Substitutions in a minibinder against a Leptospira anti-sigma factor antagonist

Our target is an anti-sigma factor antagonist from Leptospira: MARTEFEGLFIETRRLPVKEKEVLVVTMNGKVTNSNAFEISRKINFVFDEGVYEIILDLSALEYINSVGVATLLTLIKTVDQHNGKIVIGGLNHFLENVIRLMELPKKVAIYHTMDEAKTAF

Our starting binder has 64 residues: SDAQIQLLADINAGLREKIRGLPTDDRKSEADKDEIRELYGGAIAFQERLIRVLEREARERARQ

Folding the sequences together gives this model.
């Protein structure tokens, strides 16, 4: 388990057994803003330190995202794709739903409203 | 690192392609197109700043 603190946000990871595989749950809690975005972008690859590329991204506690937060999400998605992994979104509030919809993510990046639903992708 | 710079550049290239396709995309309203341009334009600009910082850091290490 790993956790990284930023101004107004923390990001943490935990392993979750789903059937016969290990999935990494990545939780973002707080806000991505212009004041913390640069540090987040420089450090975000810590989520891959355990070498797991089966990922549920839990955004249910993410209160705010702007264009910089979008860049962060795209970095995670692209990194997983480069490693032939799978990433899904496993929690989203109403505000973030509109932003994510506009991004038109690849269909393989499925969006679920709960962790229980997201587990079914693995 | 050079791998990080390439990743960011690849993301930006994809975002520029999506913006280039907006004028002829009949499935989107003009308001949605404007929001997408602003969202992706901001992401591109941020990534370009990050790339410049990473390139500067690489040059500084090379001066040793």
């Amino acid at each position: 388990m790993a956790r990284t603190e930023f101004e107004g946000l923390f990001i943490e990871t935990r392993r979750l057994p789903v059937k016969e595989k290990e999935v990494l749950v990545v939780t973002m809690n707080g806000k991505v803003t212009n004041s913390n975005a640069f540090e987040i972008s420089r450090k975000i690859n810590f989520v891959f330190d355990e070498g797991v590329y089966e990922i549920i991204l839990d955004l249910s506690a993410l209160e705010y995202i702007n264009s910089v937060g979008v860049a962060t999400l795209l970095t995670l998605i692209k990194t997983v794709d480069q490693h032939n992994g799978k990433i899904v979104i496993g929690g989203l509030n109403h505000f973030l739903e509109n932003v994510i919809r506009l991004m038109e993510l690849p269909k393989k990046v499925a969006i679920y409203h709960t962790m229980d639903e997201a587990k079914t992708a693995f | 690192s050079d791998a990080q710079i390439q990743l960011l550049a690849d993301i930006n290239a994809g975002l520029r392609e999506k913006i280039r396709g907006l004028p002829t995309d009949d499935r989107k309203s003009e308001a949605d197109k404007d929001e997408i341009r602003e969202l992706y334009g901001g992401a591109i600009a941020f990534q370009e700043r990050l790339i410049r910082v990473l390139e500067r850091e690489a040059r500084e290490r090379a001066r040793q």

The site is mostly helical. The target offers hydrophobic surface around Phe38, Ala71, Leu74, Leu102 and Met103, along with charges at Arg42, Lys78 and Glu104. The binder meets it with two helices joined by a loop. Every structure and outcome here is computed, and none is measured in the laboratory. Each mutant is made from the best design so far, and we keep its substitutions only if it ranks higher.

1. We begin with lysine 18 to glutamate and lysine 28 to tyrosine, and the mutant ranks lower. In the binder's first helix, Lys18 hydrogen-bonds to the backbone of target Met103, while Lys28 in the loop forms a salt bridge with target Glu104. The mutant cannot be placed reliably. Losing positive charge near an acidic residue is a plausible cause, but we cannot separate the substitutions.

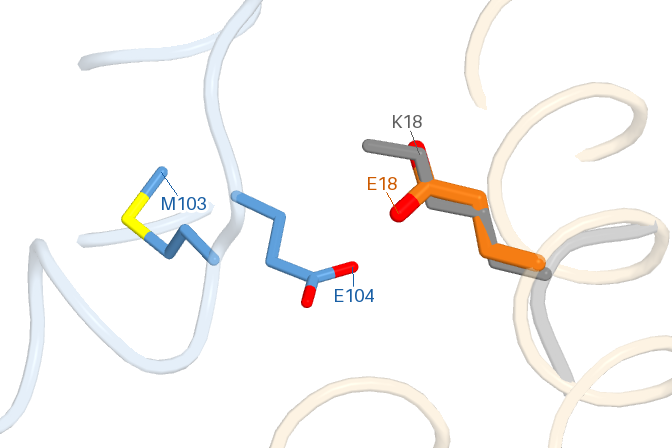
Lysine 18 to glutamate is overlaid on the earlier pose, with the old side chain gray, the new one orange, and target Met103 and Glu104 blue. Each close-up shows one of several predicted models, with close polar atoms joined by dashes; only those that persist from model to model count as bonds in the text.

2. Leucine 50 to valine, in the second helix, is predicted to diminish binding. The leucine rests against target Phe38. Valine is shorter and may not reach that ring, although the mutant's position is too uncertain to tell.

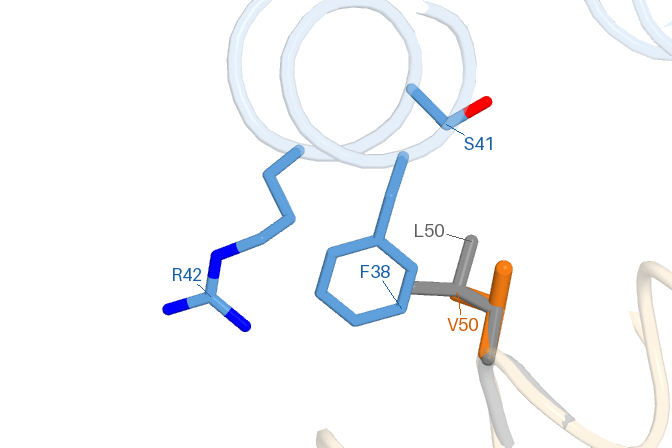
Leucine 50 to valine is overlaid on the earlier pose beside target Phe38, Ser41 and Arg42.

3. With glutamine 4 to glutamate, in the first helix, the design ranks far higher. Either side chain only grazes target Asn45, so the contacts do not explain the gain. Perhaps a negative charge suits the neighbourhood of target Arg42. We carry Glu4 forward.

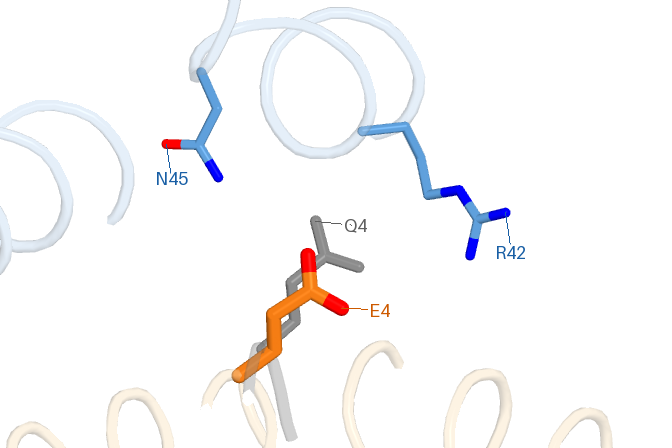
Glutamine 4 to glutamate appears with target Arg42 and Asn45.

4. Glutamine 47 to asparagine, in the second helix, ranks far lower. The glutamine lies against target Ala71, and asparagine offers the same amide on a shorter arm. Without a dependable model of the mutant complex, the cause stays open.

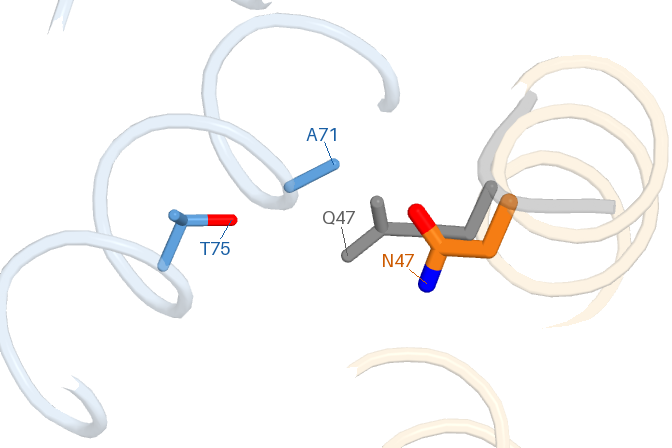
Glutamine 47 to asparagine is overlaid on the earlier pose near target Ala71 and Thr75.

5. Together, leucine 8 to phenylalanine and isoleucine 36 to leucine are predicted to boost binding. Position 8, in the first helix, only brushes target Thr75 before and after. In the second helix, Leu36 keeps isoleucine's contact with target Leu102 and adds Met103. The binder's loop also engages more: Lys28 meets target Leu102 and Arg27 pairs with target Glu104, though binder Asp25 brings a like charge near that glutamate and some contacts elsewhere go. A better fit around this patch may be responsible, but neither substitution is tested alone. We keep both.

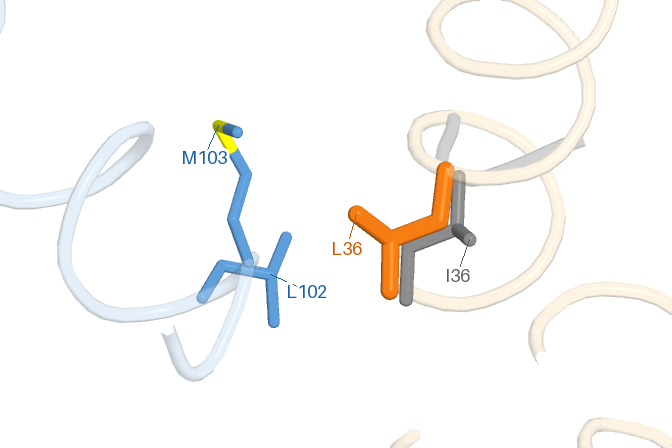
Isoleucine 36 to leucine is shown with target Leu102 and Met103.

6. Arginine 49 to valine leaves the ranking about the same. This second-helix arginine only skims target Phe38, and valine makes no lasting contact, so there seems little to lose. Arg49 stays.

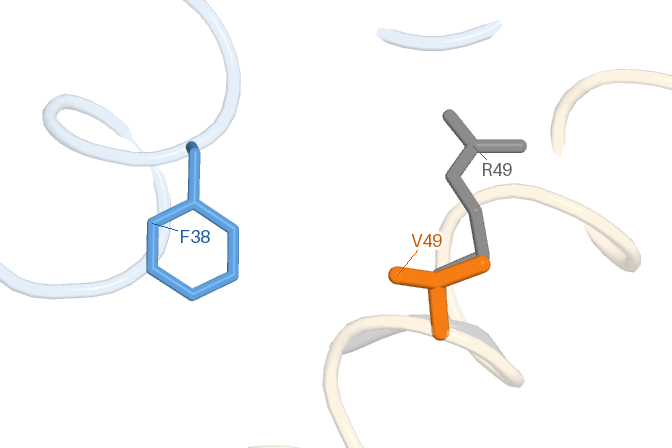
Arginine 49 to valine is shown with target Phe38.

7. Next come glutamate 4 to threonine and lysine 28 to leucine, which rank far lower. Binder Thr4 loses the faint contact with target Asn45. In the loop, Leu28 cannot form the salt bridge to target Glu104 and hardly reaches Leu102. A backbone hydrogen bond between binder Glu38 and target Ser67 also goes. Either lost charge could matter.

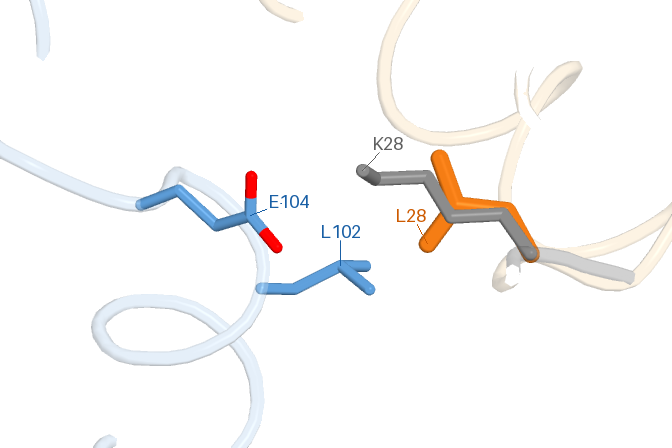
Lysine 28 to leucine appears beside target Leu102 and Glu104.

8. Leucine 7 to lysine, in the first helix, ranks about level with the best design so far. Lysine's long aliphatic stem preserves the contact with target Lys78, and the residue adds a hydrogen bond to target Thr79. Such a bond may merely replace one to water. We keep Leu7.

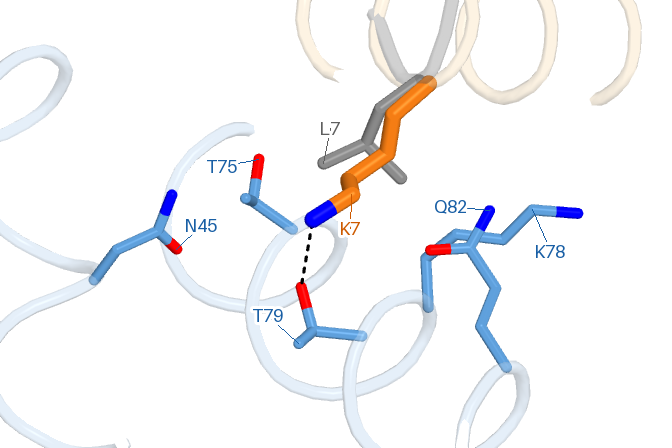
Leucine 7 to lysine is drawn with target Asn45, Thr75, Lys78, Thr79 and Gln82.

9. Glycine 42 to leucine is predicted to diminish binding sharply. This second-helix glycine just touches target Ser67. No trustworthy arrangement emerges for the mutant, so we can only infer that there is too little room for a bulky side chain.

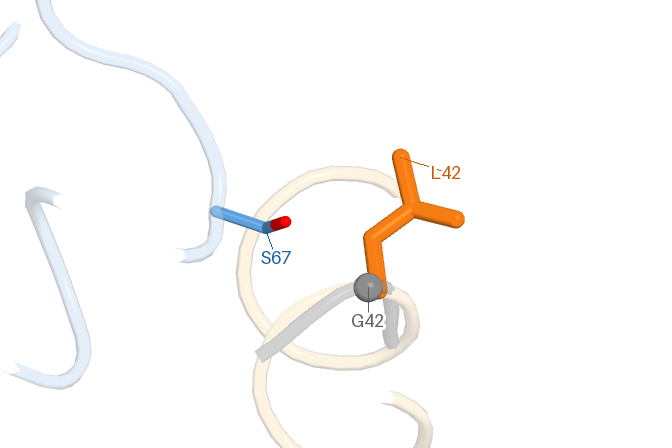
Glycine 42 to leucine is overlaid on the earlier pose beside target Ser67.

10. When we combine aspartate 10 to glutamine with phenylalanine 46 to methionine, the mutant ranks far lower. In the first helix, Gln10 firms up a marginal contact with target Lys78 and hydrogen-bonds to target Gln82. In the second, Phe46 spans target Ala37, Phe38, Ser41 and Val68, whereas methionine retains only Ser41. Losing the broad ring is a plausible cost, though it is not isolated here.

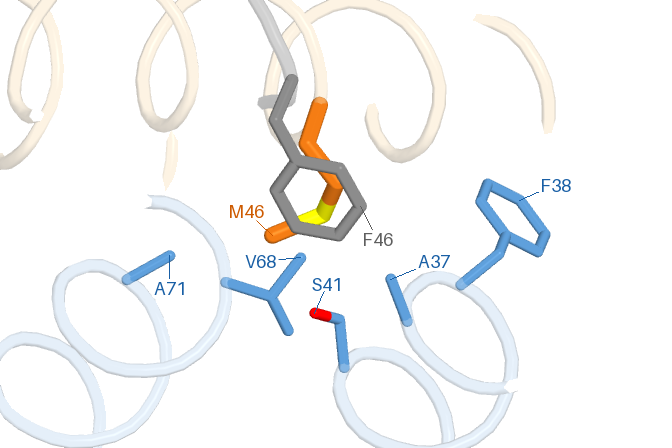
Phenylalanine 46 to methionine is shown among target Ala37, Phe38, Ser41, Val68 and Ala71.

11. Isoleucine 11 to valine, in the first helix, makes little difference to the ranking. The smaller residue still meets target Leu74 and Lys78 but lets go of Thr75. Binder Leu7 and Phe8 now lean on that threonine, which may compensate. Ile11 stays.

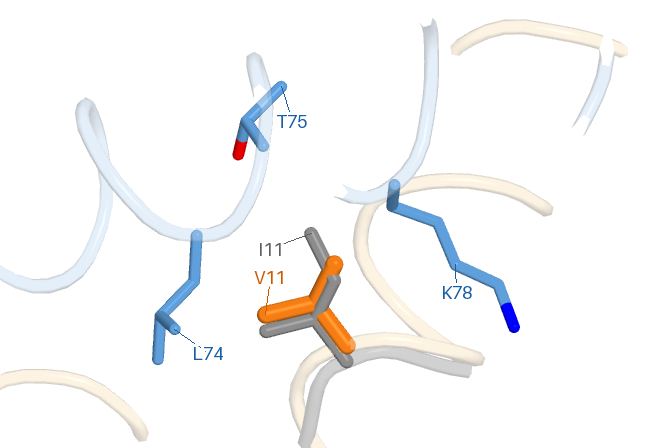
Isoleucine 11 to valine appears with target Leu74, Thr75 and Lys78.

12. Glutamine 47 to asparagine, made now in the design carrying Phe8 and Leu36, ranks higher. Asn47 largely withdraws from target Ala71, and binder Ala43, a turn away on the second helix, settles against it. Backbone hydrogen bonds from binder Glu38 and Leu39 to target Ser67 are lost. The same substitution ranks far lower in mutant 4, so its effect appears to depend on the surrounding sequence, though the contacts do not show why. We carry Asn47 forward.

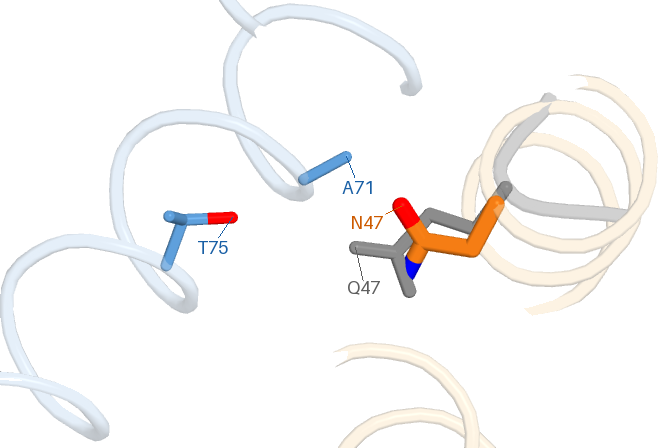
Glutamine 47 to asparagine is shown with target Ala71 and Thr75.

13. Lysine 28 to serine is predicted to diminish binding greatly. In the binder's loop, lysine lays its stem against target Leu102 and pairs its charge with target Glu104. Short, neutral serine does neither. Here position 28 changes alone, which suggests that its reach and charge matter, even though the hydrogen bonds to target Ser67 return.

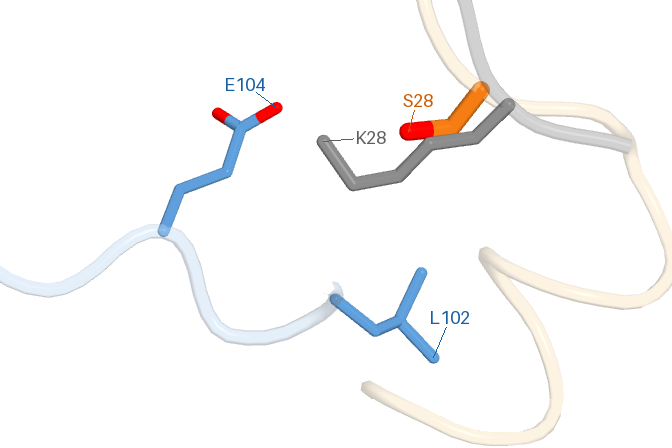
Lysine 28 to serine appears beside target Leu102 and Glu104.

14. With aspartate 32 to tryptophan, the design ranks lower. Both residues contact target Leu102, so the contacts offer no explanation. Early in the second helix, a small acidic residue may simply suit the binder's own structure better than a large ring.

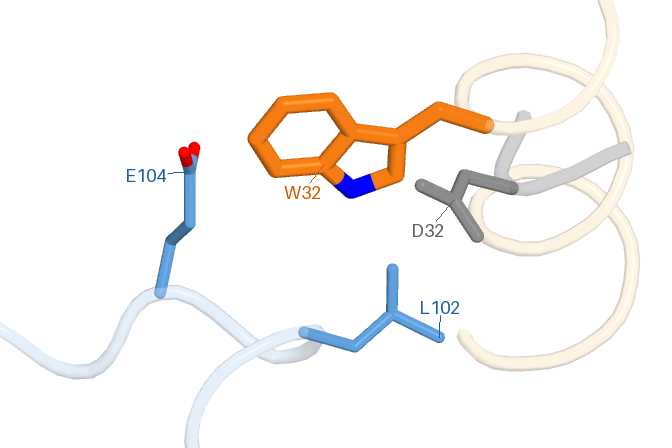
Aspartate 32 to tryptophan is drawn with target Leu102 and Glu104.

15. Glycine 14 to alanine and tyrosine 40 to phenylalanine leave the ranking essentially unchanged. Position 14, in the first helix, has no persistent target contact either way. In the second helix, Phe40 still lies against target Met103 but lacks the hydroxyl that bonds to its backbone. That bond seems dispensable, at least in this pairing. Neither substitution is kept.

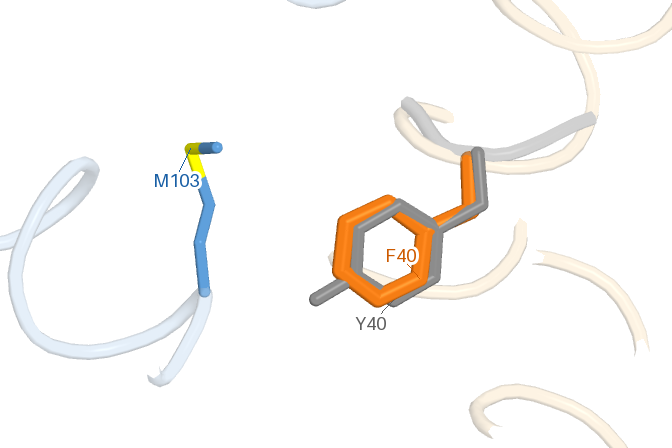
Tyrosine 40 to phenylalanine is shown with target Met103.

16. Leucine 39 to phenylalanine, in the second helix, ranks far lower. Leucine contacts target Asn66, and the ring also reaches target Ser67, Val70, Val99 and Met103. So touching more of the target need not help. Binder Lys28 loses its contact with target Leu102, and binder Leu50 trades target Ser41 for Arg42, hinting that the extra bulk disturbs the wider fit.

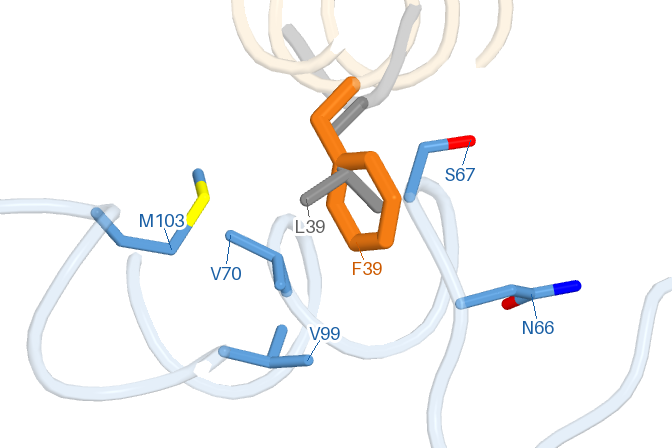
Leucine 39 to phenylalanine is shown among target Asn66, Ser67, Val70, Val99 and Met103.

17. Lysine 18 to glycine is predicted to diminish binding severely. The hydrogen bond to the backbone of target Met103 disappears, and glycine makes no contact in its place. Glycine also tends to destabilize helices, so the cost may include a looser first helix.

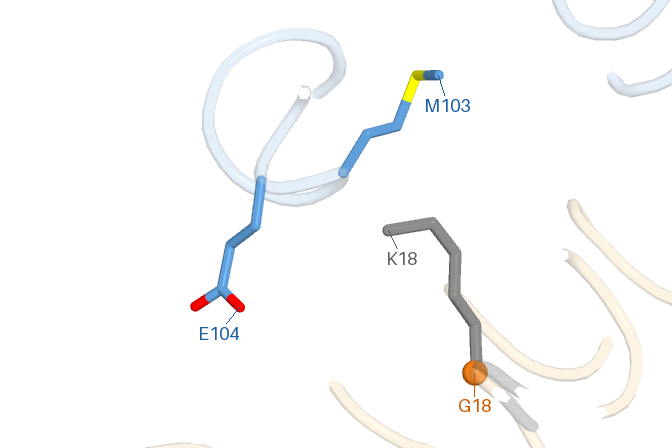
Lysine 18 to glycine appears with target Met103 and Glu104.

18. The mutant with glutamate 35 to phenylalanine and phenylalanine 46 to leucine, both in the second helix, ranks lower. Binder Phe35 turns a glancing contact with target Val99 into a fuller one. Binder Leu46 holds target Ala37, Phe38 and Val68 but loses Ser41 and Ala71. Target Met103 also loses its contact with binder Leu36 and its hydrogen bond from binder Tyr40. This fits a preference for the ring at 46, but again the substitutions are confounded.

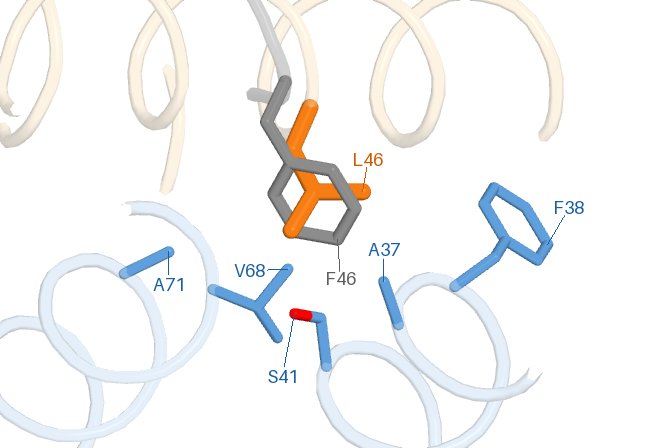
Phenylalanine 46 to leucine is drawn with target Ala37, Phe38, Ser41, Val68 and Ala71.

19. Glycine 42 to leucine with valine 53 to alanine ranks far lower. On the second helix, Gly42 sits just within reach of target Ser67, and Val53 rests on target Phe38. The mutant's placement is unresolved. Leu42 alone ranks far lower in mutant 9, so we cannot say whether alanine adds any cost.

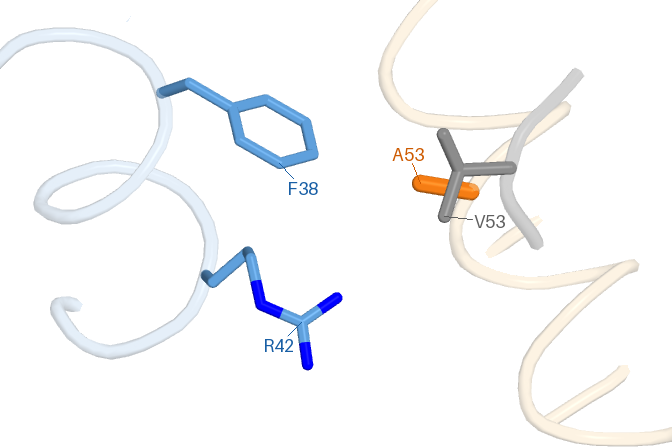
Valine 53 to alanine is overlaid on the earlier pose near target Phe38 and Arg42.

The best design overall is mutant 12, which carries Glu4, Phe8, Leu36 and Asn47. It ranks far higher than the start, and its interface is predicted with confidence.

Here is its sequence: SDAEIQLFADINAGLREKIRGLPTDDRKSEADKDELRELYGGAIAFNERLIRVLEREARERARQ

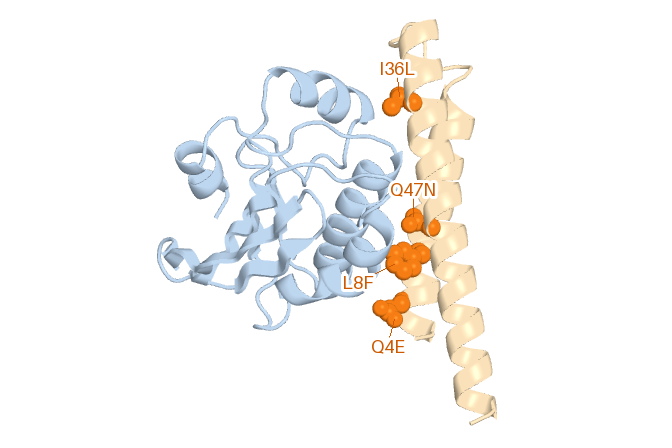
The whole final complex shows the target in pale blue, the binder in pale orange, and side chains that differ from the start as orange spheres.

So what does this target want? Around target Leu102, Met103 and Glu104, the predictions favor long, positive side chains at binder positions 18 and 28, accompanied by Arg27, leucine at 36 and an aromatic ring at 40. Around target Phe38, they favor hydrophobic cover from binder Leu50 and probably the Phe46 ring, with Val53 alongside. Binder Ile11 and Leu15 cover target Leu74, and valine is tolerated at 11. Glutamate is favored at binder position 4, and asparagine at 47 only in the design that has Phe8 and Leu36.

The predictions argue against removing the binder's lysines at 18 and 28, shortening Leu50, or adding bulk at 32, 39 or 42. Near target Asn66 and Ser67 in particular, they favor keeping the binder's leucine at 39 and glycine at 42.